The target is an HPt domain-containing protein from Eubacterium.

Target sequence: MNQKKMLMAGIDTCDGIQRFGGNKQLYEKFLYGFLSDPNYSIMLNAINKCDTSSAFQAAHALKGIAGNLSLIELYKNIVPLVELLRNNSTENVNFVLDPVKNSYKAIFDALSE

Starting binder, a nanobody (numbered sequentially): QWQLVESGGGLVQAGGSLRLSCTASGFTVDDALMGWYRQTAGNEREWVAYILTNGTLLNADSVKGRFTISRDNAKNTVYLQMNSLKPEDTAVYYCTAIVLITPYTEETYWGQGTPVTVSS

Modelled complex:
């Protein structure tokens, strides 16, 4: 796992390992497990259907996962999306959603190499 | 110590305009999700507007086209320009900030509120 490569993708692996008690292998297991987490897809589908309640729940779960795994760019970018969905709004949602998509893609690509 | 101080509220006639100010201390307004909420007696706070760190403006449907949020980074202040005011805009207006205190933790701060009364 290349620390500089991961940080450029918005993954703070040093902090992530520390949050896992210094257990690098355990952190890596959960980090790569993010590739299989369904909340991103659930969130996108719910937004497409204008189901703000389901979208909020999935976005909020994704934010929590991002915090636990030290996915710093995804966490930063998803905060305003969570707040828009909390207010039952999808007006101009792409302004808050596009940065989340870009952050997610960067993480996904880094972990898939 | 992080604080938000609103000003600019008051009494205004319907059709008039008012500009609310919110000055932050302890953090910079371009590093936070800054916004405005309003509240009438006995009701939940209603979201009015946000300005994102990248400058993107978001408005609630009820004020779209009439209210504009903006930011002056040099004065560490956000504004709410309220035009074409209606009696239903009467409320206490609260400035809010969501601030990342670590890359993985946020805190929400609220101002004390500034009352706005729109007379018919």
């Amino acid at each position: 796992m290349n620390q500089k490569k991961m940080l450029m993708a918005g993954i703070d692996t040093c902090d992530g390992i520390q949050r896992f008690g210094g257990n690098k292998q355990l952190y890596e297991k959960f980090l790569y497990g993010f590739l299989s987490d369904p909340n991103y897809s659930i969130m996108l589908n719910a937004i497409n259907k204008c189901d703000t309640s389901s979208a909020f729940q999935a976005a909020h779960a994704l934010k929590g996962i991002a915090g636990n795994l030290s996915l710093i760019e995804l966490y930063k970018n998803i905060v305003p999306l969570v707040e828009l969905l909390r207010n039952n709004s999808t007006e101009n949602v792409n302004f808050v959603l596009d940065p989340v998509k870009n952050s997610y893609k960067a993480i996904f690509d880094a972990l898939s190499e | 110590q992080w604080q938000l101080v609103e000003s600019g509220g008051g009494l205004v006639q319907a059709g008039g305009s008012l500009r609310l100010s919110c000055t932050a201390s302890g953090f910079t307004v371009d590093d936070a999700l800054m916004g405005w909420y309003r509240q009438t007696a006995g009701n939940e706070r209603e979201w009015v507007a946000y300005i994102l760190t990248n400058g993107t403006l978001l408005n609630a449907d009820s004020v779209k086209g009439r209210f504009t949020i903006s930011r002056d980074n040099a004065k560490n202040t956000v504004y709410l320009q309220m035009n074409s005011l209606k009696p239903e805009d009467t409320a206490v207006y609260y400035c809010t900030a969501i601030v990342l205190i670590t890359p993985y933790t946020e805190e929400t701060y609220w101002g004390q509120g500034t009352p706005v009364t729109v007379s018919s």

All structures and effects on binding described here are computed estimates that have not been tested experimentally.

## Round 1: I98Y and Y104K

The variant carrying I98Y and Y104K shows a large predicted loss in affinity against the starting design. Both positions lie in the binder's CDR3 loop. Ile98 rests against target Glu83, while Tyr104 touches target Asp15, Gly67 and Ile72 and has a backbone hydrogen bond with target Tyr75. The variant cannot be placed reliably on the target, so neither mutation can be singled out. The starting design remains the running best.

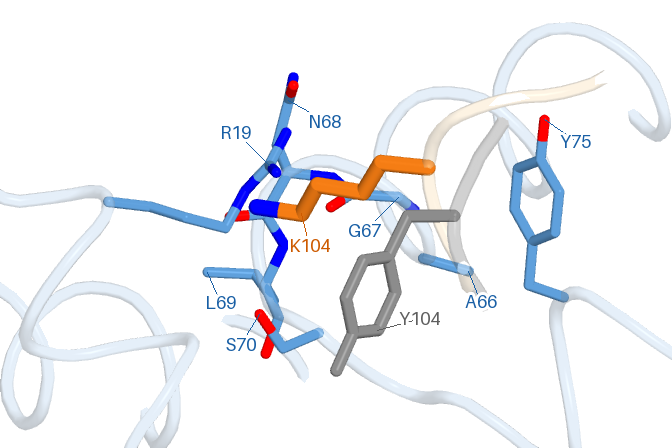
Y104K overlaid on the earlier pose, with the old side chain gray, the new one orange, and target residues, including Arg19, Gly67 and Tyr75, blue. Dashes in these pictures mark polar contacts in a single prediction; a bond that most other predictions lack is treated as absent in the text.

## Round 2: L33M and Y50I

In silico, L33M with Y50I should lower affinity sharply. Leu33 in CDR1 lies against target Pro80 and Glu83, and Tyr50 in CDR2 also meets Glu83. No dependable binding arrangement emerges for the variant. Reshaping both side chains may spoil the fit to this helical stretch, and the pair is dropped.

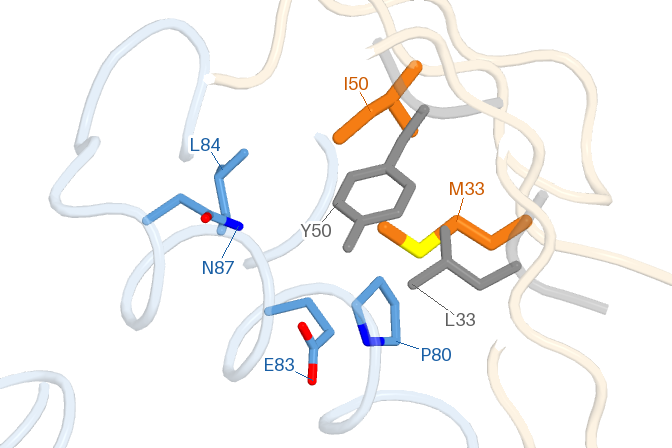
L33M and Y50I with target Pro80, Glu83, Leu84 and Asn87.

## Round 3: Y104V and T105L

With Y104V and T105L introduced into CDR3, predicted affinity rises greatly. Val104 keeps the contacts with target Gly67 and Ile72 and the backbone hydrogen bond with Tyr75. It gives up target Asp15 and now packs against Tyr75 too. Binder residue 105 only grazes Tyr75, before and after. A compact hydrophobic side chain at 104 plausibly suits this patch better than a long aromatic one, although the mutations are not tested separately. Both enter the running best.

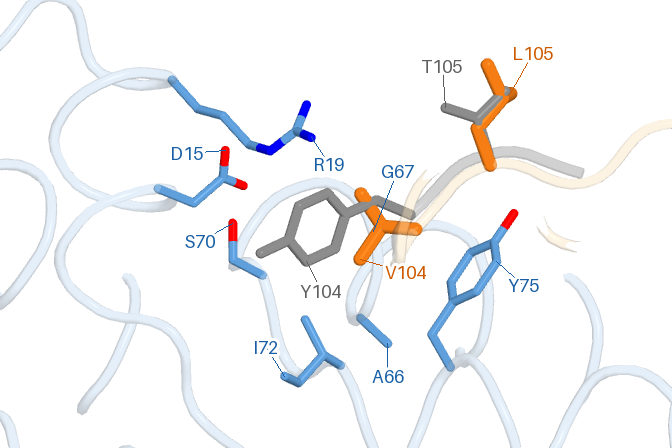
Y104V and T105L with target Asp15, Gly67, Ile72 and Tyr75.

## Round 4: E106D

E106D gives a predicted gain in affinity. In CDR3, Glu106 forms a salt bridge with target Lys63, and both hydrogen bonds to and leans on target Tyr75. Asp106 retains the salt bridge and hydrogen bond, and trades the packing for a backbone hydrogen bond with Tyr75. Aspartate carries the same charge on a shorter arm, which may let the loop settle more snugly. The mutation is carried forward.

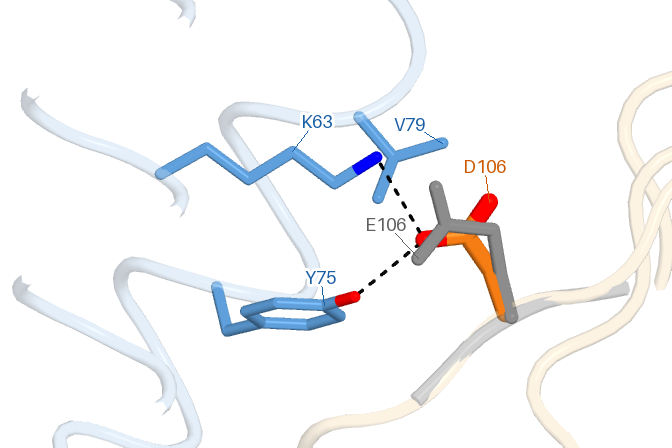
E106D with target Lys63, Tyr75 and Val79.

## Round 5: Y50L

Modelling suggests that Y50L should weaken binding greatly. The binder's Tyr50 lies against target Glu83, whereas leucine finds no lasting contact. Even a charged residue such as glutamate has methylene groups that a ring can cover, and leucine probably lacks the reach or flat shape to do so here. Tyr50 stays.

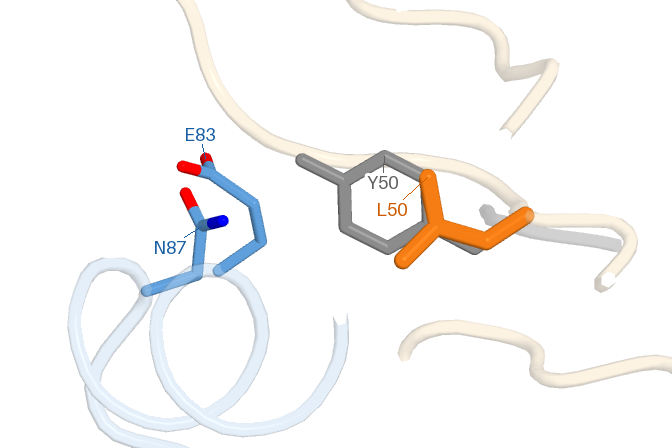
Y50L with target Glu83 and Asn87.

## Round 6: N59K and D106Y

With N59K and D106Y in place, computed affinity falls steeply. Asn59 in CDR2 hardly reaches target Glu91, while binder Asp106 is tied to target Lys63 and Tyr75. The variant has no trustworthy pose. Losing the negative charge at 106 is a likely cause, but the new lysine may contribute. Neither mutation is kept.

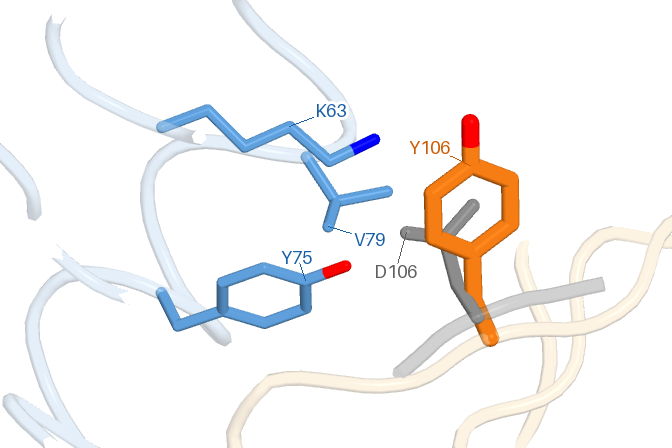
D106Y overlaid on the earlier pose, with target Lys63, Tyr75 and Val79.

## Round 7: L58T and D106E

The L58T and D106E variant shows a large predicted loss. Leu58 in CDR2 contacts target Glu91 in the running best, but the variant's contacts are uncertain. D106E undoes round 4, so some cost is expected. The greater size of this loss suggests that the smaller, more polar threonine also hurts. The pair is set aside.

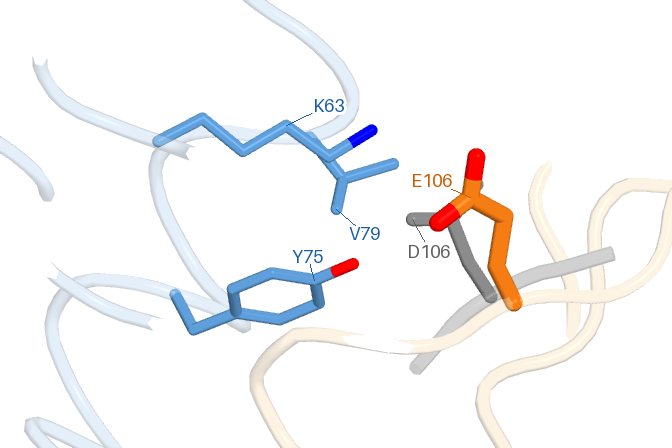
D106E overlaid on the earlier pose, with target Lys63, Tyr75 and Val79.

## Round 8: L58V and L105T

In silico, L58V with L105T should lower affinity. Binder Val58 touches target Leu84 where leucine touched Glu91, and residue 105 remains at the fringe of target Tyr75. The contacts point toward the shortened side chain at 58, though restoring Thr105 could matter as well. The running best is unchanged.

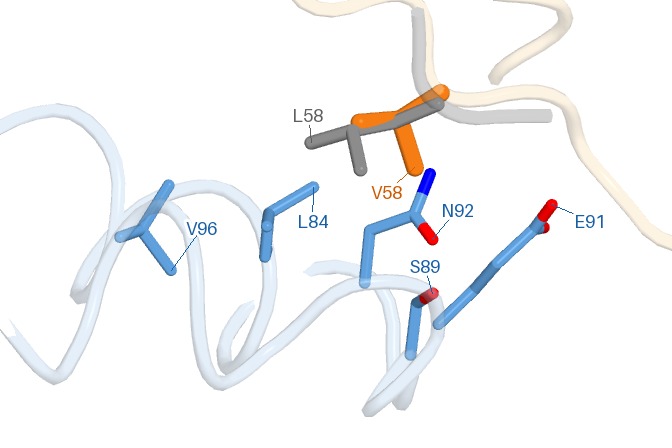
L58V with target Leu84, Glu91 and Asn92.

## Round 9: Y50F and L105W

With Y50F and L105W introduced, predicted affinity holds about steady. Binder Phe50 still covers target Glu83, Trp105 only brushes target Tyr75, and the binder's framework Tyr37 gains packing against target Asn87. Set beside round 5, this suggests that the ring at 50 matters more than its hydroxyl. The variant offers no clear advantage and is not adopted.

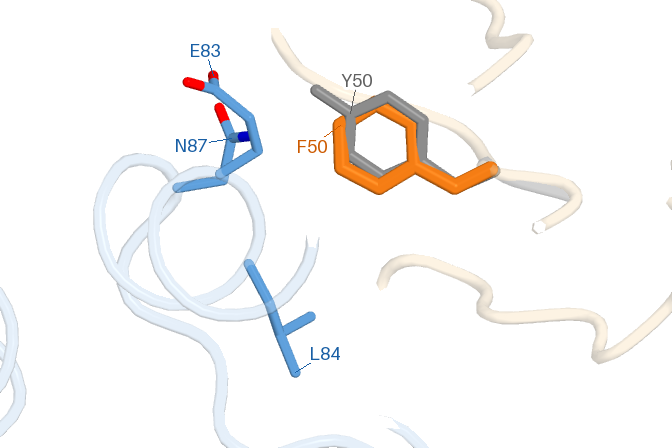
Y50F with target Glu83, Leu84 and Asn87.

## Round 10: Y50L and L105S

Y50L paired with L105S brings a large loss in modelled affinity. Binder Leu50 again fails to hold contact with target Glu83, and Ser105 remains marginal to target Tyr75. Y50L alone is already very costly, so the result needs no contribution from serine to explain it. Both are discarded.

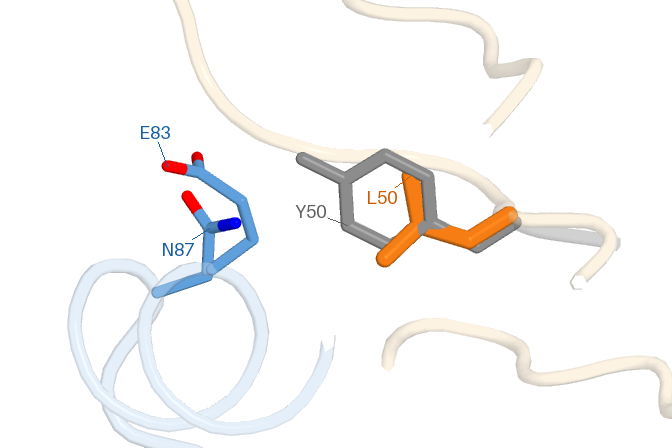
Y50L with target Glu83 and Asn87.

## Round 11: L33Y

L33Y is expected to reduce affinity severely. The binder's Leu33 fits against target Pro80 and Glu83, and with tyrosine there the complex has no convincing arrangement. The bulkier, stiffer side chain may crowd the helix: a ring that suits position 50 need not suit another position facing the same glutamate. Leu33 is retained.

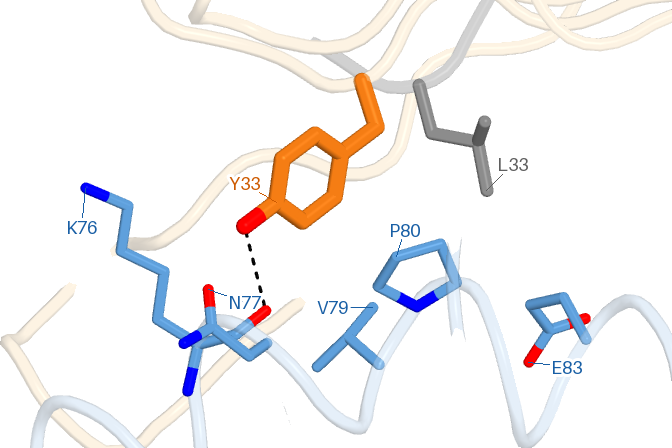
L33Y with target Lys76, Val79, Pro80 and Glu83.

## Round 12: I98L and D106T

With I98L and D106T introduced, predicted affinity drops far below that of the running best, which stands. The variant's pose is too uncertain to interpret. Threonine cannot replace the salt bridge from binder Asp106 to target Lys63, and leucine moves the branch point of the side chain facing target Glu83. Either change could contribute.

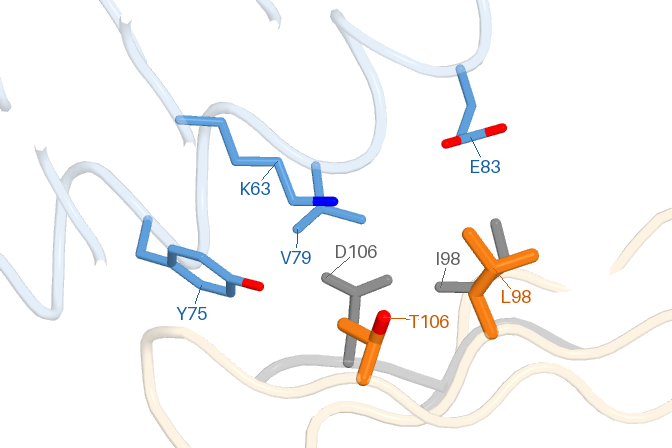
D106T and I98L overlaid on the earlier pose, with target Lys63, Tyr75, Val79 and Glu83.

## Round 13: T56N and N59F

The CDR2 variant with T56N and N59F shows a predicted gain in affinity. The direct contacts do not explain it: binder residue 56 still rests on target Phe95, and residue 59 still scarcely meets target Glu91. Binder Tyr37 gains packing against target Asn87, but that also happens in round 9 without a net benefit. Both mutations join the running best, with their separate contributions unknown.

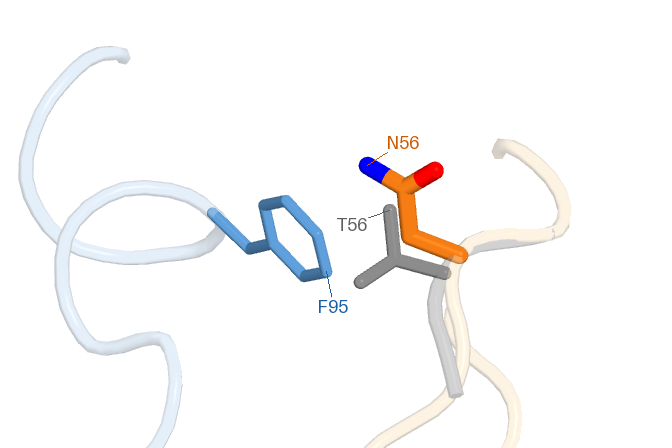
T56N with target Phe95.

## Round 14: Y50N and L105V

By computation, Y50N with L105V should lower affinity greatly. No reliable pose is found. Asparagine removes the binder ring that covers target Glu83, whereas valine replaces a leucine that only skims target Tyr75. The earlier substitutions make position 50 the stronger suspect. Neither mutation goes forward.

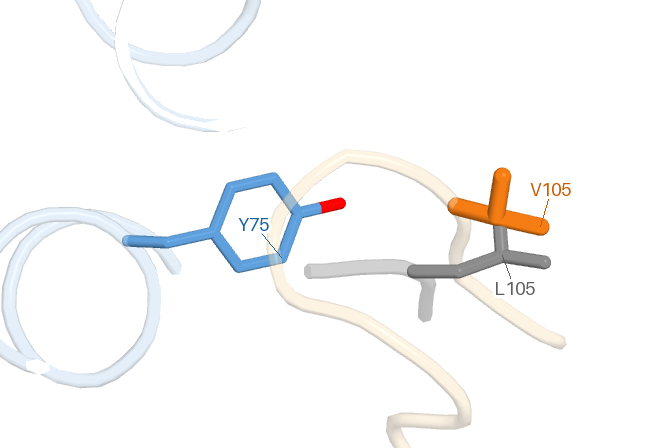
L105V overlaid on the earlier pose, with target Tyr75.

## Round 15: L105D and D106N

With L105D and D106N in place, modelled affinity falls sharply. The pair shifts a negative charge back along CDR3, away from the position that pairs with target Lys63. Asparagine resembles aspartate in shape but cannot form a salt bridge. The charge may therefore need to sit at 106, although the variant gives no firm pose in which to check this. The running best stays.

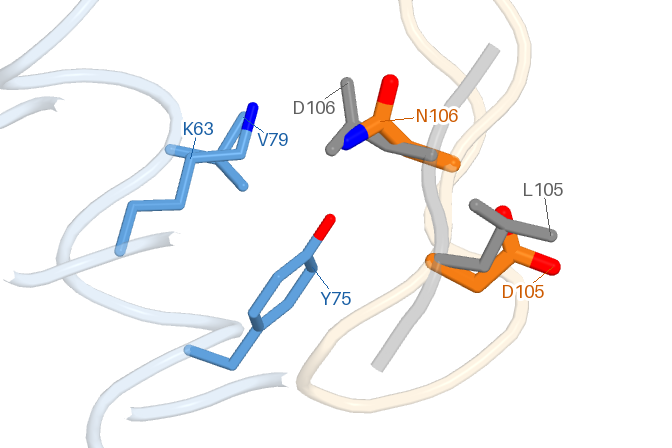
D106N and L105D overlaid on the earlier pose, with target Lys63, Tyr75 and Val79.

## Round 16: A32L and L58A

A32L together with L58A gives a large predicted loss. Ala32 in CDR1 has no persistent target contact, while binder Leu58, in the current running best, nestles against target Leu84, Asn92 and Phe95. The variant's placement is unresolved. Alanine at 58 would remove much of that packing, and added bulk at 32 might disturb its own loop. The pair is dropped.

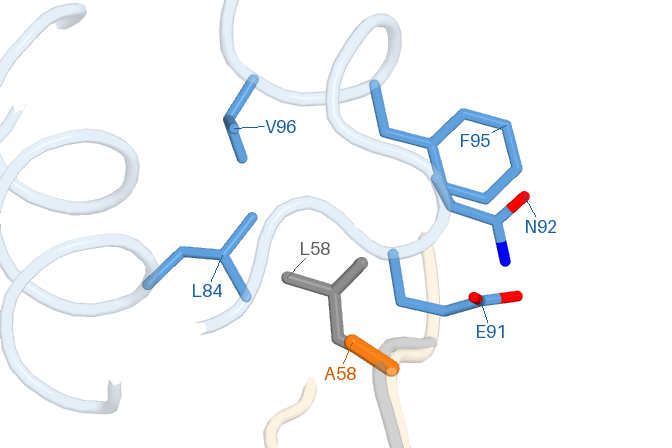
L58A overlaid on the earlier pose, with target Leu84, Asn92 and Phe95.

## Round 17: L33I and L58I

In silico, L33I with L58I should weaken binding. Binder Ile33 keeps target Pro80 but loses Glu83, and binder Ile58 keeps target Leu84 but loses Asn92 and Phe95. Packing also disappears between binder Tyr37 and target Asn87, and between binder Leu52 and target Val96. Isoleucine matches leucine in size but branches nearer the backbone, so shape appears to matter beyond hydrophobicity alone. Both leucines stay.

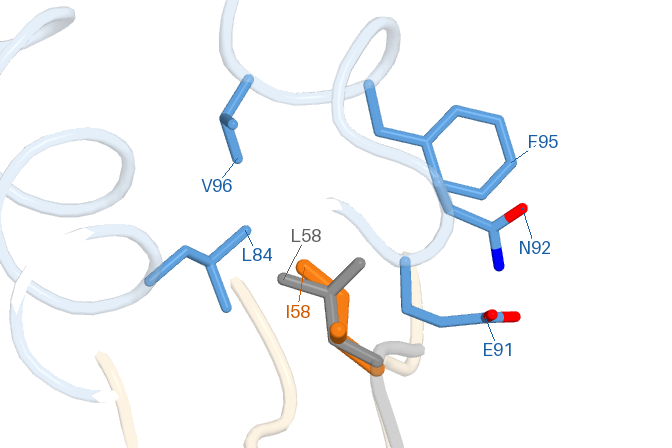
L58I with target Leu84, Asn92, Phe95 and Val96.

## Round 18: L57V

With L57V introduced, predicted affinity is essentially unchanged. Leu57 in CDR2 has only glancing contact with target Asn92 and Phe95, and valine just grazes Phe95. A side chain this peripheral probably has little to lose from a modest trim. The running best keeps Leu57.

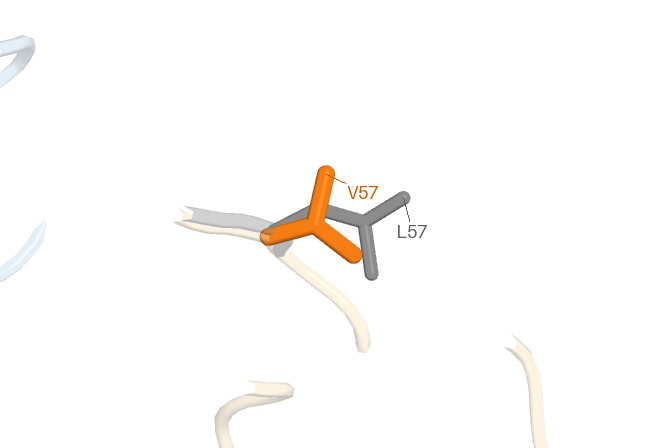
L57V, with no target residue near enough to be drawn.

## Round 19: N56A and P103F

The N56A and P103F variant shows a large loss in computed affinity. Binder Ala56 still meets target Phe95, and Phe103 in CDR3 still meets target Ile72, so the contacts leave the loss unexplained. Proline restricts the backbone and may help hold the loop in shape, but its role cannot be separated from that of binder Asn56. Neither mutation is kept.

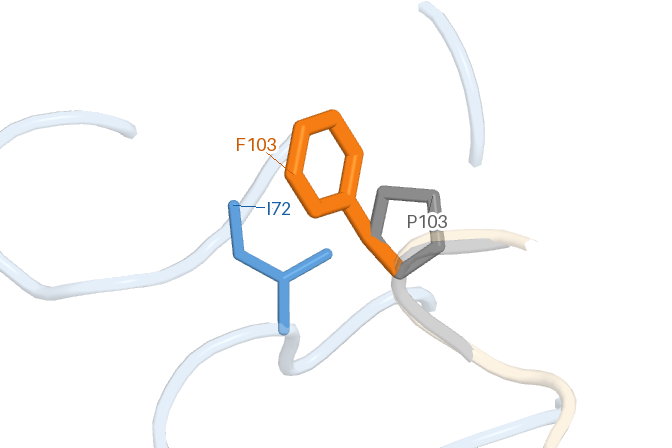
P103F with target Ile72.

## The overall best design

The best design is the one from round 13, carrying T56N, N59F, Y104V, T105L and E106D. It is predicted to bind far better than the starting design, and its interface is modelled with confidence.

Final sequence: QWQLVESGGGLVQAGGSLRLSCTASGFTVDDALMGWYRQTAGNEREWVAYILTNGNLLFADSVKGRFTISRDNAKNTVYLQMNSLKPEDTAVYYCTAIVLITPVLDETYWGQGTPVTVSS

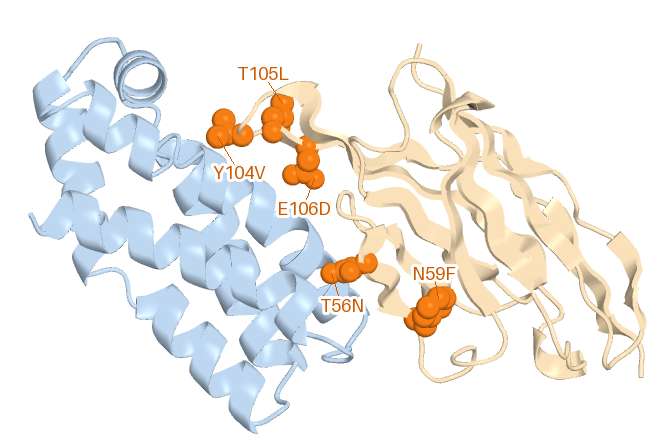
The whole final complex, with the target pale blue, the binder pale orange, and side chains that differ from the start as orange spheres.

## What this target wants from a binder

In CDR3, the predictions favor aspartate at 106, which pairs with target Lys63 and hydrogen bonds with Tyr75. They also favor a compact valine at 104, introduced alongside Leu105, against target Gly67, Ser70, Ile72 and Tyr75. Binder Ile98, Leu100 and Pro103 supply further nonpolar packing.

Around target Pro80 and Glu83, the models prefer leucine at binder position 33 and an aromatic ring at 50. Toward target Leu84 and Phe95 they prefer leucine at 58, with the Asn56 and Phe59 pair nearby. Binder Leu52 contacts target Phe95 and Val96, framework Tyr37 and Trp47 meet target Asn87, and framework Lys64 forms a salt bridge with target Glu91, though no round varies these positions.

The predictions argue against removing the ring at 50 or placing tyrosine at 33. Variants that neutralize 106, replace Leu58 or Ile98, or exchange Pro103 also fare worse, although each carries a second mutation that may share the blame. Binder positions 57 and 105 lie at the edge of the interface and appear the most open to change.